The target was a WXG100 family type VII secretion target from Streptosporangiaceae.

Target sequence: MTREQVEQALRRAERLADQARTSLDRAVALMSQNVWTGPAAQRFGHELTGQRQVLLTACTEAVDELRALLARTPMDNPG

Starting nanobody, numbered sequentially rather than by an antibody scheme: QVQLVESGGGLVQAGGSLRLSCTASGRTFNLFLWAWFRQAPGKEREFLATVLPILNLTYYMDSVKGRFTISRDKGKNTVYLQMDSLKPEDTAVYYCTAVDDTPSVAAYWGQGTQVTVSS

Co-folded model of the target and the binder:
Amino acid sequence: MTREQVEQALRRAERLADQARTSLDRAVALMSQNVWTGPAAQRFGHELTGQRQVLLTACTEAVDELRALLARTPMDNPG
Amino acid sequence: QVQLVESGGGLVQAGGSLRLSCTASGRTFNLFLWAWFRQAPGKEREFLATVLPILNLTYYMDSVKGRFTISRDKGKNTVYLQMDSLKPEDTAVYYCTAVDDTPSVAAYWGQGTQVTVSS
């Protein structure tokens, strides 16, 4: 990959990670307010809370890997 | 004001398939969580499946996992429930619901569509 391709991949990954964080925070907050009732809905709320942390950790790791790749990718010829 | 309308219910033989649709109209910009519920005769309404729009993250109750698939068409404000390998126990009124939190938290419900599975 070129340096520019790595930079674009990193920006895309950062945007996706931010969108995922915002969406998961909003969903967890809504489920905590009992918008849907019943035992299956409560199980969804509990599992969503656990899945949020797993997903955000995965996003952080992916972004960190792209930052490391960028750091070792040579600059393109300025021509 | 948000209005949800379900369609696609009907009579089907056991082992068959149906696809339900739920379309939102009105102030739909901030609809976020979408789900299907069902209510069989003499039973309480029960959660079936949900989808998170941005992540396409889905969750299903155990009895329908692997047979039902929830999906969303963002461009049409529509959510679907594909129901395969239908059983007589799936006979119920199926309800669509969606949640908005702007300016305040509100859950909206459709009027329901009947699904009848014969043996």

All structures and binding outcomes described here came from computation, and none was measured.

## Step 1: Position 32

The first mutation was Phe32→Ile in the binder's CDR1, where the phenylalanine lay against the target's helical residues Ser23, Arg26, Ala27 and Leu30. The variant was predicted to underperform the starting design by a wide margin. It could not be placed reliably on the target. A flat ring probably covered this stretch of helix in a way that a shorter, branched side chain could not.

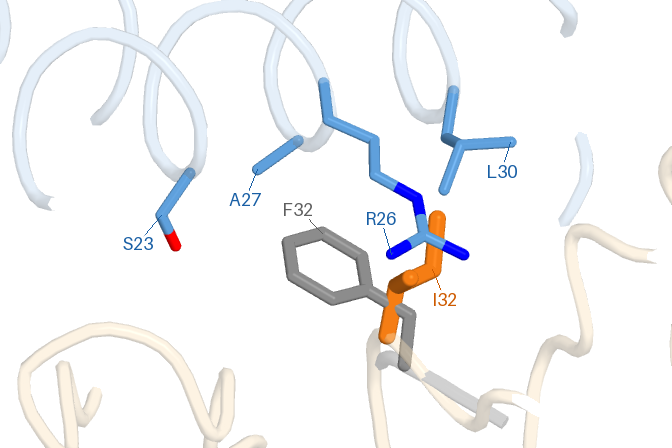
Phe32→Ile laid onto the earlier pose, with the old side chain in gray, the new in orange, and target Ser23, Arg26, Ala27 and Leu30 in blue. Throughout, dashed lines are the polar contacts of just the one model drawn; the discussion ignores those that don't recur across predictions.

## Step 2: Position 52

Leu52→Asn replaced a CDR2 residue that only grazed target Leu24, Ala27 and Leu48. Predicted affinity fell. The asparagine formed a hydrogen bond to target Ser23, and contacts shifted elsewhere, with binder Phe47 leaving target Trp36 and Ala41. The new bond may not have repaid the cost of putting an amide in nonpolar surroundings.

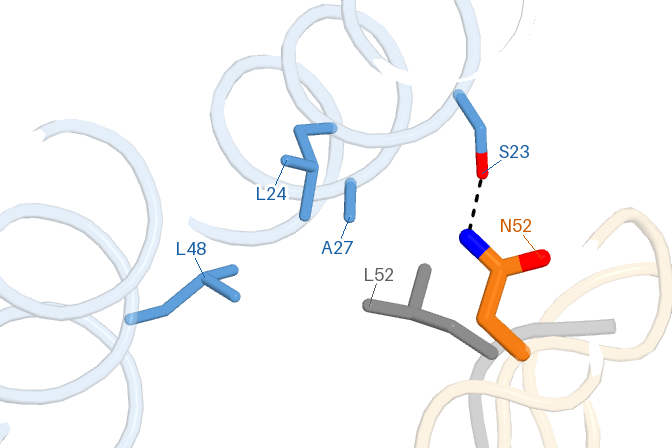
Leu52→Asn beside target Ser23, Leu24, Ala27 and Leu48.

## Step 3: Position 50

Binder Thr50, in CDR2, rested on target Trp36 and Phe44. With Thr50→Val, modelled binding was greatly weakened, and no dependable pose emerged. Valine has nearly the shape of threonine, so the hydroxyl presumably mattered, although the contacts with the target did not reveal how.

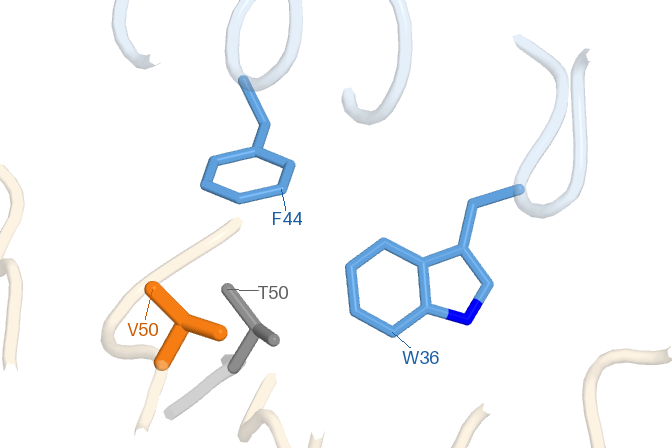
Thr50→Val with target Trp36 and Phe44.

## Step 4: Position 50 again

Thr50→Glu altered the same contact with target Trp36 and Phe44. This binder was predicted to fall far short of the best design so far, and its placement was also uncertain. Burying a longer, charged side chain against aromatic rings was probably costly. With the valine result, this suggested a need for a residue both small and polar.

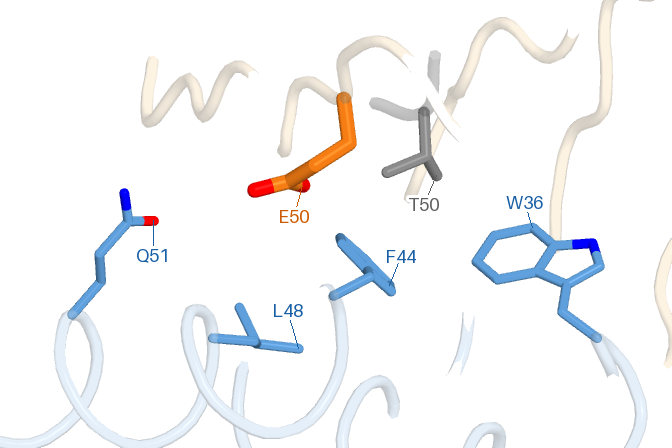
Thr50→Glu with target Trp36, Phe44, Leu48 and Gln51.

## Step 5: Positions 54, 59, 101 and 105

This step combined Ile54→Val and Tyr59→Trp in CDR2 with Asp101→Asn and Val105→Leu in CDR3. Ile54 had touched target Gln19 and Ser23, and Tyr59 target Phe44 and Glu47. Asp101 had formed a salt bridge with target Arg26 and, like Val105, touched target Leu30. Predicted affinity improved, and all four mutations were carried forward.

Val54 now met target Gln19 and Ala20. Trp59 spread over target Ala40, Arg43, Phe44 and Glu47, hydrogen bonding to the last. Asn101 held target Arg26 by a hydrogen bond, and Leu105 reached target Arg26, Ala29 and Leu30. The broader packing may have outweighed the lost salt bridge, but no mutation could be credited individually.

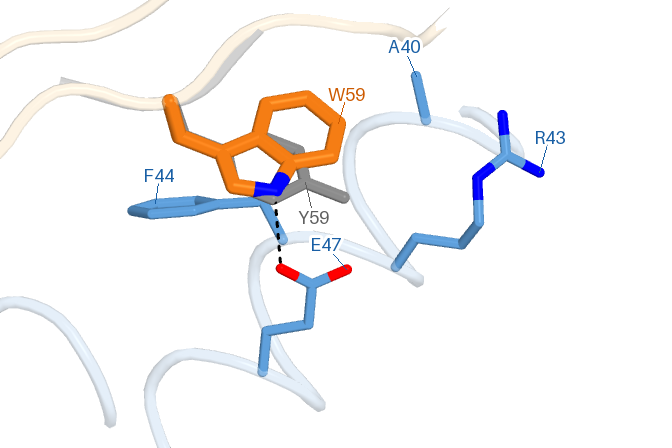
Tyr59→Trp with target Ala40, Arg43, Phe44 and Glu47.

## Step 6: Position 33

Leu33→Val shortened a CDR1 side chain that sat against Trp36 in the target's loop. Computed binding was much weaker than for the best design so far. Valine still touched Trp36 and also met target Leu30, but binder Phe32 lost target Ala27 and binder Leu55 lost target Leu24. The smaller residue may have underfilled the space and unsettled nearby packing.

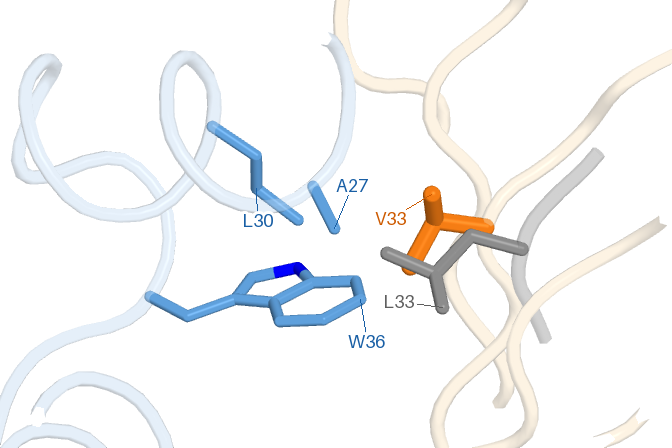
Leu33→Val with target Ala27, Leu30 and Trp36.

## Step 7: Positions 35, 54, 99 and 101

Ala35→Trp, Val54→Ile, Val99→Gly and Asn101→Tyr were made together. Binder Ala35 and Val99 had both touched target Trp36, and Val99 also target Leu30. Val54 had met target Gln19 and Ala20, while Asn101 bonded to target Arg26. The variant was predicted to underperform the best design so far severely, and its pose was unresolved. Crowding by the new tryptophan and a gap left by glycine were plausible causes that could not be separated.

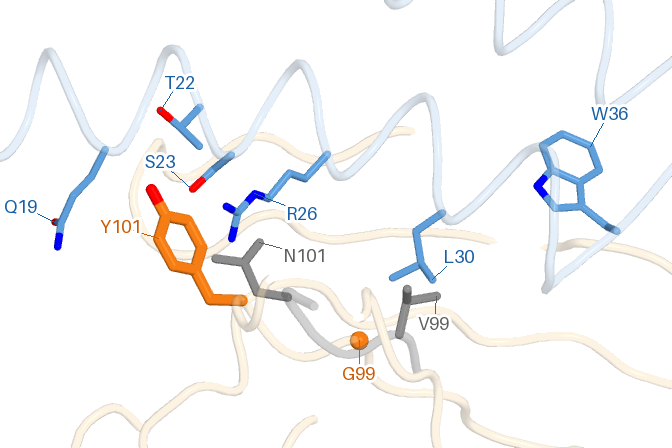
Asn101→Tyr and Val99→Gly with target Gln19, Thr22, Ser23, Arg26, Leu30 and Trp36.

## Step 8: Positions 32, 33, 55 and 105

The next variant carried Phe32→Leu, Leu33→Asp, Leu55→His and Leu105→Thr. On the target, the original residues had covered, respectively, Ser23, Arg26 and Ala27; Trp36; Ala20 and Leu24; and Arg26, Ala29 and Leu30. Predicted affinity declined. Binder Leu32 and His55 made no stable contact, Asp33 lay against target Leu30, and Thr105 hydrogen bonded to target Gln33. Binder Trp109 also left target Trp36, although Leu52 reached it. The combined loss of hydrophobic side chains was a likely cause.

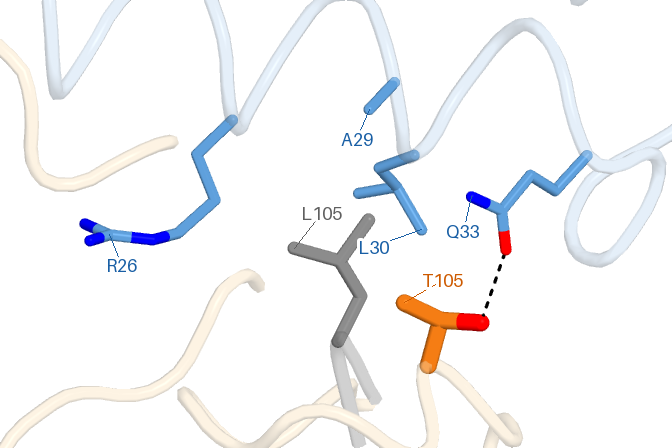
Leu105→Thr with target Arg26, Ala29, Leu30 and Gln33.

## Step 9: Position 105

Leu105→Phe enlarged the CDR3 residue lying on target Arg26, Ala29 and Leu30. Modelled binding weakened sharply. The ring kept those partners and added target Gln33, but binder Phe32 lost target Ser23 and Asn101 no longer packed against target Arg26. The extra bulk may have displaced other parts of the binder.

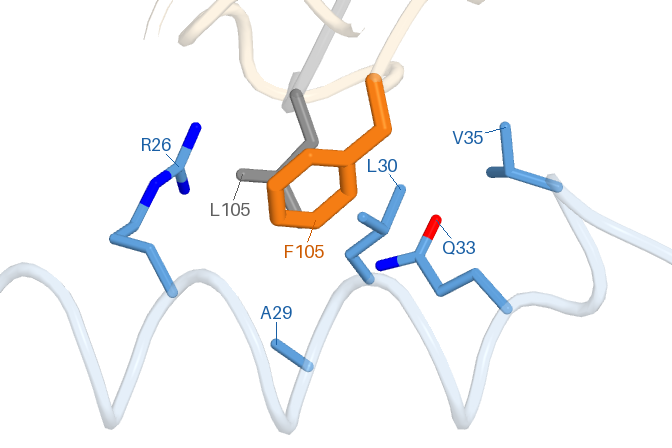
Leu105→Phe with target Arg26, Ala29, Leu30, Gln33 and Val35.

## Step 10: Position 105 again

Leu105→His placed a smaller, polar ring at the same contact with target Arg26, Ala29 and Leu30. The binder was expected to underperform the best design so far. Histidine kept Leu30 and hydrogen bonded to target Gln33, but gave up Arg26 and Ala29. Threonine, phenylalanine and histidine had all reached Gln33 in lower-ranked variants, suggesting that this contact was no substitute for leucine's fit on the helix.

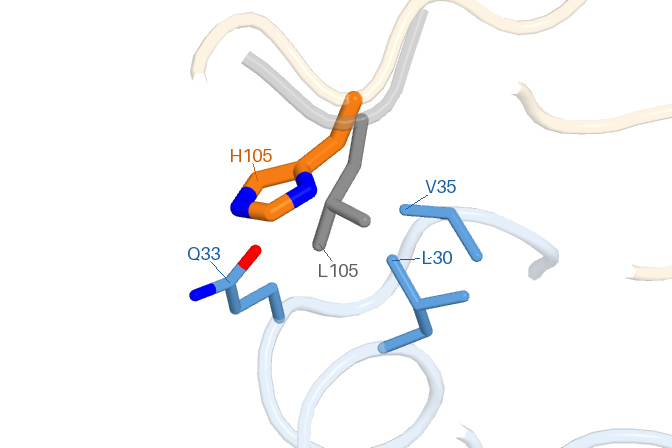
Leu105→His with target Leu30, Gln33 and Val35, the old binder laid onto the new pose.

## Step 11: Position 53

Pro53→Leu changed a CDR2 residue with no persistent target contact. Predicted affinity rose, and the mutation was kept. Leucine did not engage the target either, but the adjacent Val54 gained target Ser23. Because proline restricts the backbone, its removal may have let the loop settle more closely, an indirect effect that the contacts could only suggest.

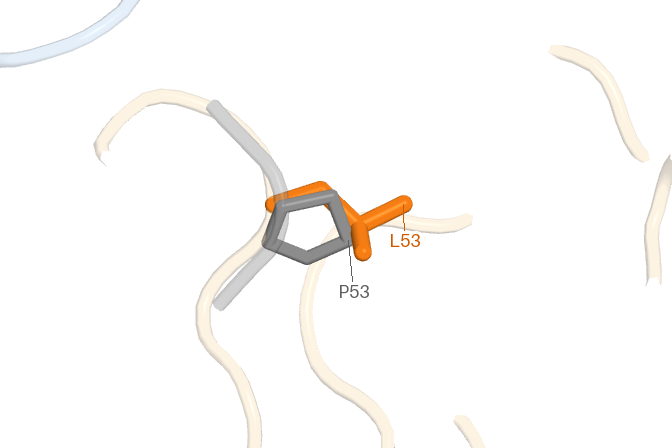
Pro53→Leu, with no target residue close enough to be drawn.

## Step 12: Positions 32, 54, 97 and 101

This step joined Phe32→Met, Val54→Trp, Thr97→Ile and Asn101→Ser. Binder Phe32 and Val54 had lined the target helix between Gln19 and Ala27, Thr97 had touched target Trp36, and Asn101 had hydrogen bonded to target Arg26. Computed binding was far weaker than for the best design so far, with no trustworthy pose. Losing the ring at position 32 echoed step 1, though any of the changes could have contributed.

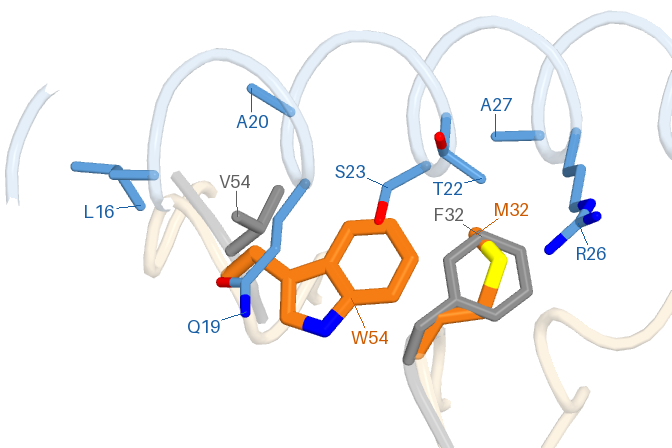
Val54→Trp and Phe32→Met laid onto the earlier pose, with target residues including Gln19, Ala20, Ser23, Arg26 and Ala27.

## Step 13: Positions 32, 55, 59 and 97

Phe32→Ser, Leu55→Ile, Trp59→Arg and Thr97→Ile were tested together. On the target, Phe32 had covered Ser23, Arg26 and Ala27, and Trp59 had covered Ala40, Arg43, Phe44 and Glu47. Binder Leu55 had touched target Ala20, Leu24 and Leu55, and binder Thr97 target Trp36. The variant was predicted to perform far below the best design so far and had no well-defined placement. Removing aromatic rings from separate patches probably cost much packing, but individual effects remained unknown.

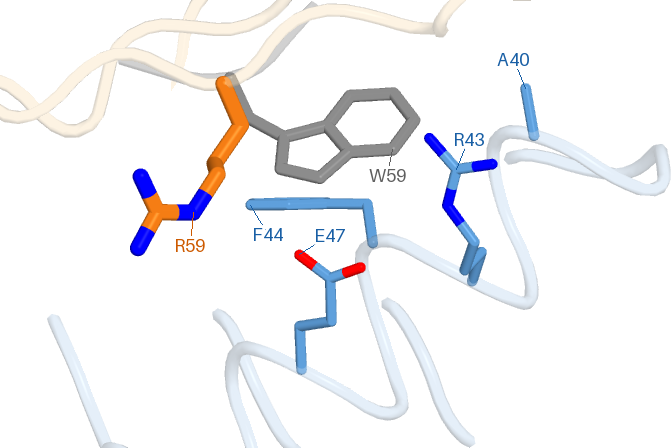
Trp59→Arg laid onto the earlier pose, with target Ala40, Arg43, Phe44 and Glu47.

## Step 14: Position 104

Ser104→Asp introduced a charge at a CDR3 position without stable target contact. Predicted affinity stayed about the same, and serine was retained. The aspartate also remained clear of the target, presumably leaving its charge in solvent.

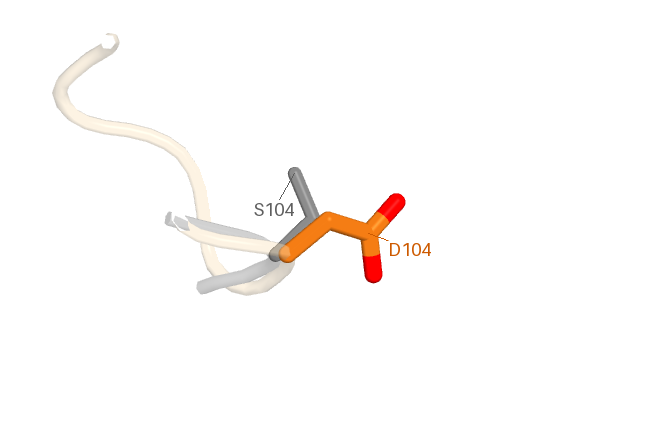
Ser104→Asp, with no target residue near enough to be shown.

## Step 15: Position 29

Phe29→Ser removed a CDR1 ring that had no lasting contact with the target. Modelled binding was essentially unchanged, and the mutation was not adopted. Serine likewise made no steady contact, so this position appeared to contribute little to recognition.

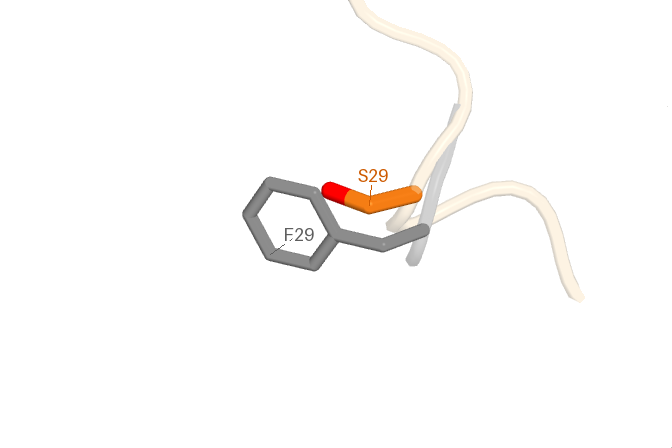
Phe29→Ser, with no target residue within drawing range.

## Step 16: Position 101

Asn101→Leu replaced the CDR3 residue that held target Arg26 through side-chain and backbone hydrogen bonds. The binder was predicted to underperform the best design so far. Leucine packed against target Thr22 and Arg26 without those bonds, and binder Val54 lost target Ser23. The arginine seemed better served by a hydrogen-bond acceptor than by a nonpolar group of similar size.

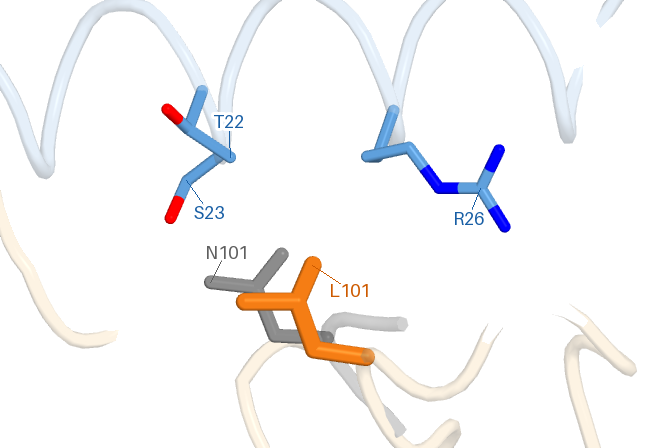
Asn101→Leu with target Thr22, Ser23 and Arg26.

## Step 17: Position 99

Val99→Phe enlarged a CDR3 residue in contact with target Leu30 and Trp36. Predicted affinity was little changed, so valine stayed. The ring added target Val35, while binder Phe32 gained target Leu30 and Thr50 gained target Trp36. There was apparently room for a larger hydrophobic residue, but the extra contacts brought no clear benefit.

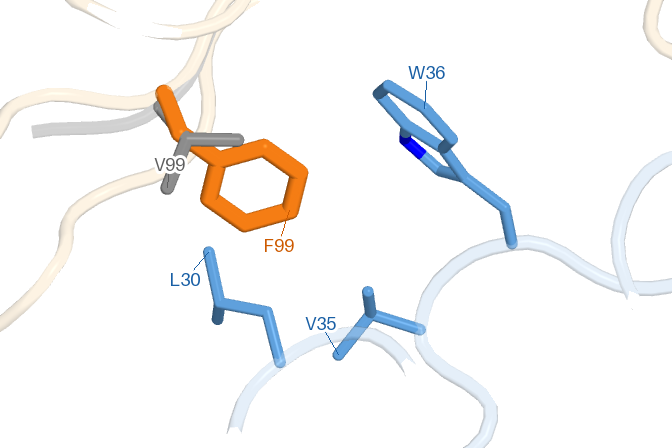
Val99→Phe with target Leu30, Val35 and Trp36.

## Step 18: Position 33 again

Leu33→Ile changed the branching of the CDR1 residue lying against target Trp36. Computed binding improved on the best design so far, and the mutation was kept. Isoleucine still touched Trp36, and binder Thr97 recovered a hydrogen bond to that tryptophan that the starting design had made. Isoleucine shares valine's branching but keeps leucine's volume, so the contrast with step 6 suggested that the space had to stay filled, with shape refining the fit.

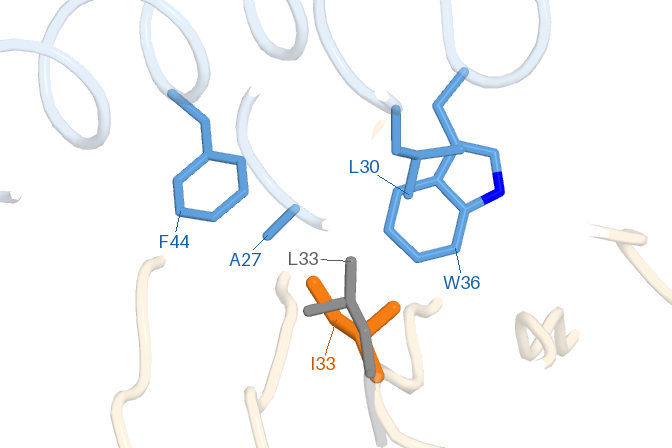
Leu33→Ile with target Ala27, Leu30, Trp36 and Phe44.

## The resulting design and the target's preferences

The best design overall carried Leu33→Ile, Pro53→Leu, Ile54→Val, Tyr59→Trp, Asp101→Asn and Val105→Leu. It was predicted to bind far better than the starting nanobody, with a confidently modelled interface.

Final sequence: QVQLVESGGGLVQAGGSLRLSCTASGRTFNLFIWAWFRQAPGKEREFLATVLLVLNLTWYMDSVKGRFTISRDKGKNTVYLQMDSLKPEDTAVYYCTAVDNTPSLAAYWGQGTQVTVSS

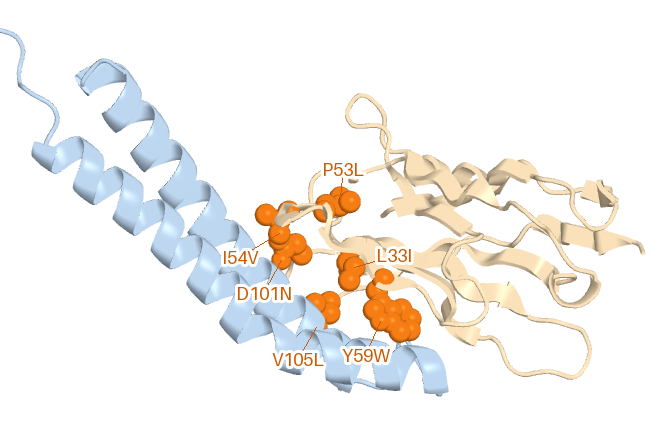
The final complex, with the target in pale blue, the binder in pale orange and the side chains that differ from the start as orange spheres.

The predictions favored a close, largely hydrophobic enclosure of target Trp36, formed by binder Ile33, Ala35, Phe37, Phe47, Val99 and Trp109, with a hydrogen bond from Thr97. Along the target helix from Gln19 to Leu30, they favored an aromatic ring at binder position 32, aliphatic residues at 52, 54, 55 and 105, and a hydrogen-bond acceptor at 101 for target Arg26. The target patch from Ala40 to Glu47 was covered mainly by binder Phe47 and Trp59, with Thr50 beside target Phe44. Support for Val54 and Trp59 came only from combined mutations, and Leu53 appeared to help indirectly.

The predictions argued against valine or glutamate at binder position 50, a smaller residue at 33, a ring at 105, a nonpolar residue at 101, and giving up Phe32. Positions 29, 99 and 104 tolerated the single substitutions tried there. Overall, the models favored side chains that matched the available space, and they did not reward hydrogen bonds gained at the expense of nonpolar packing.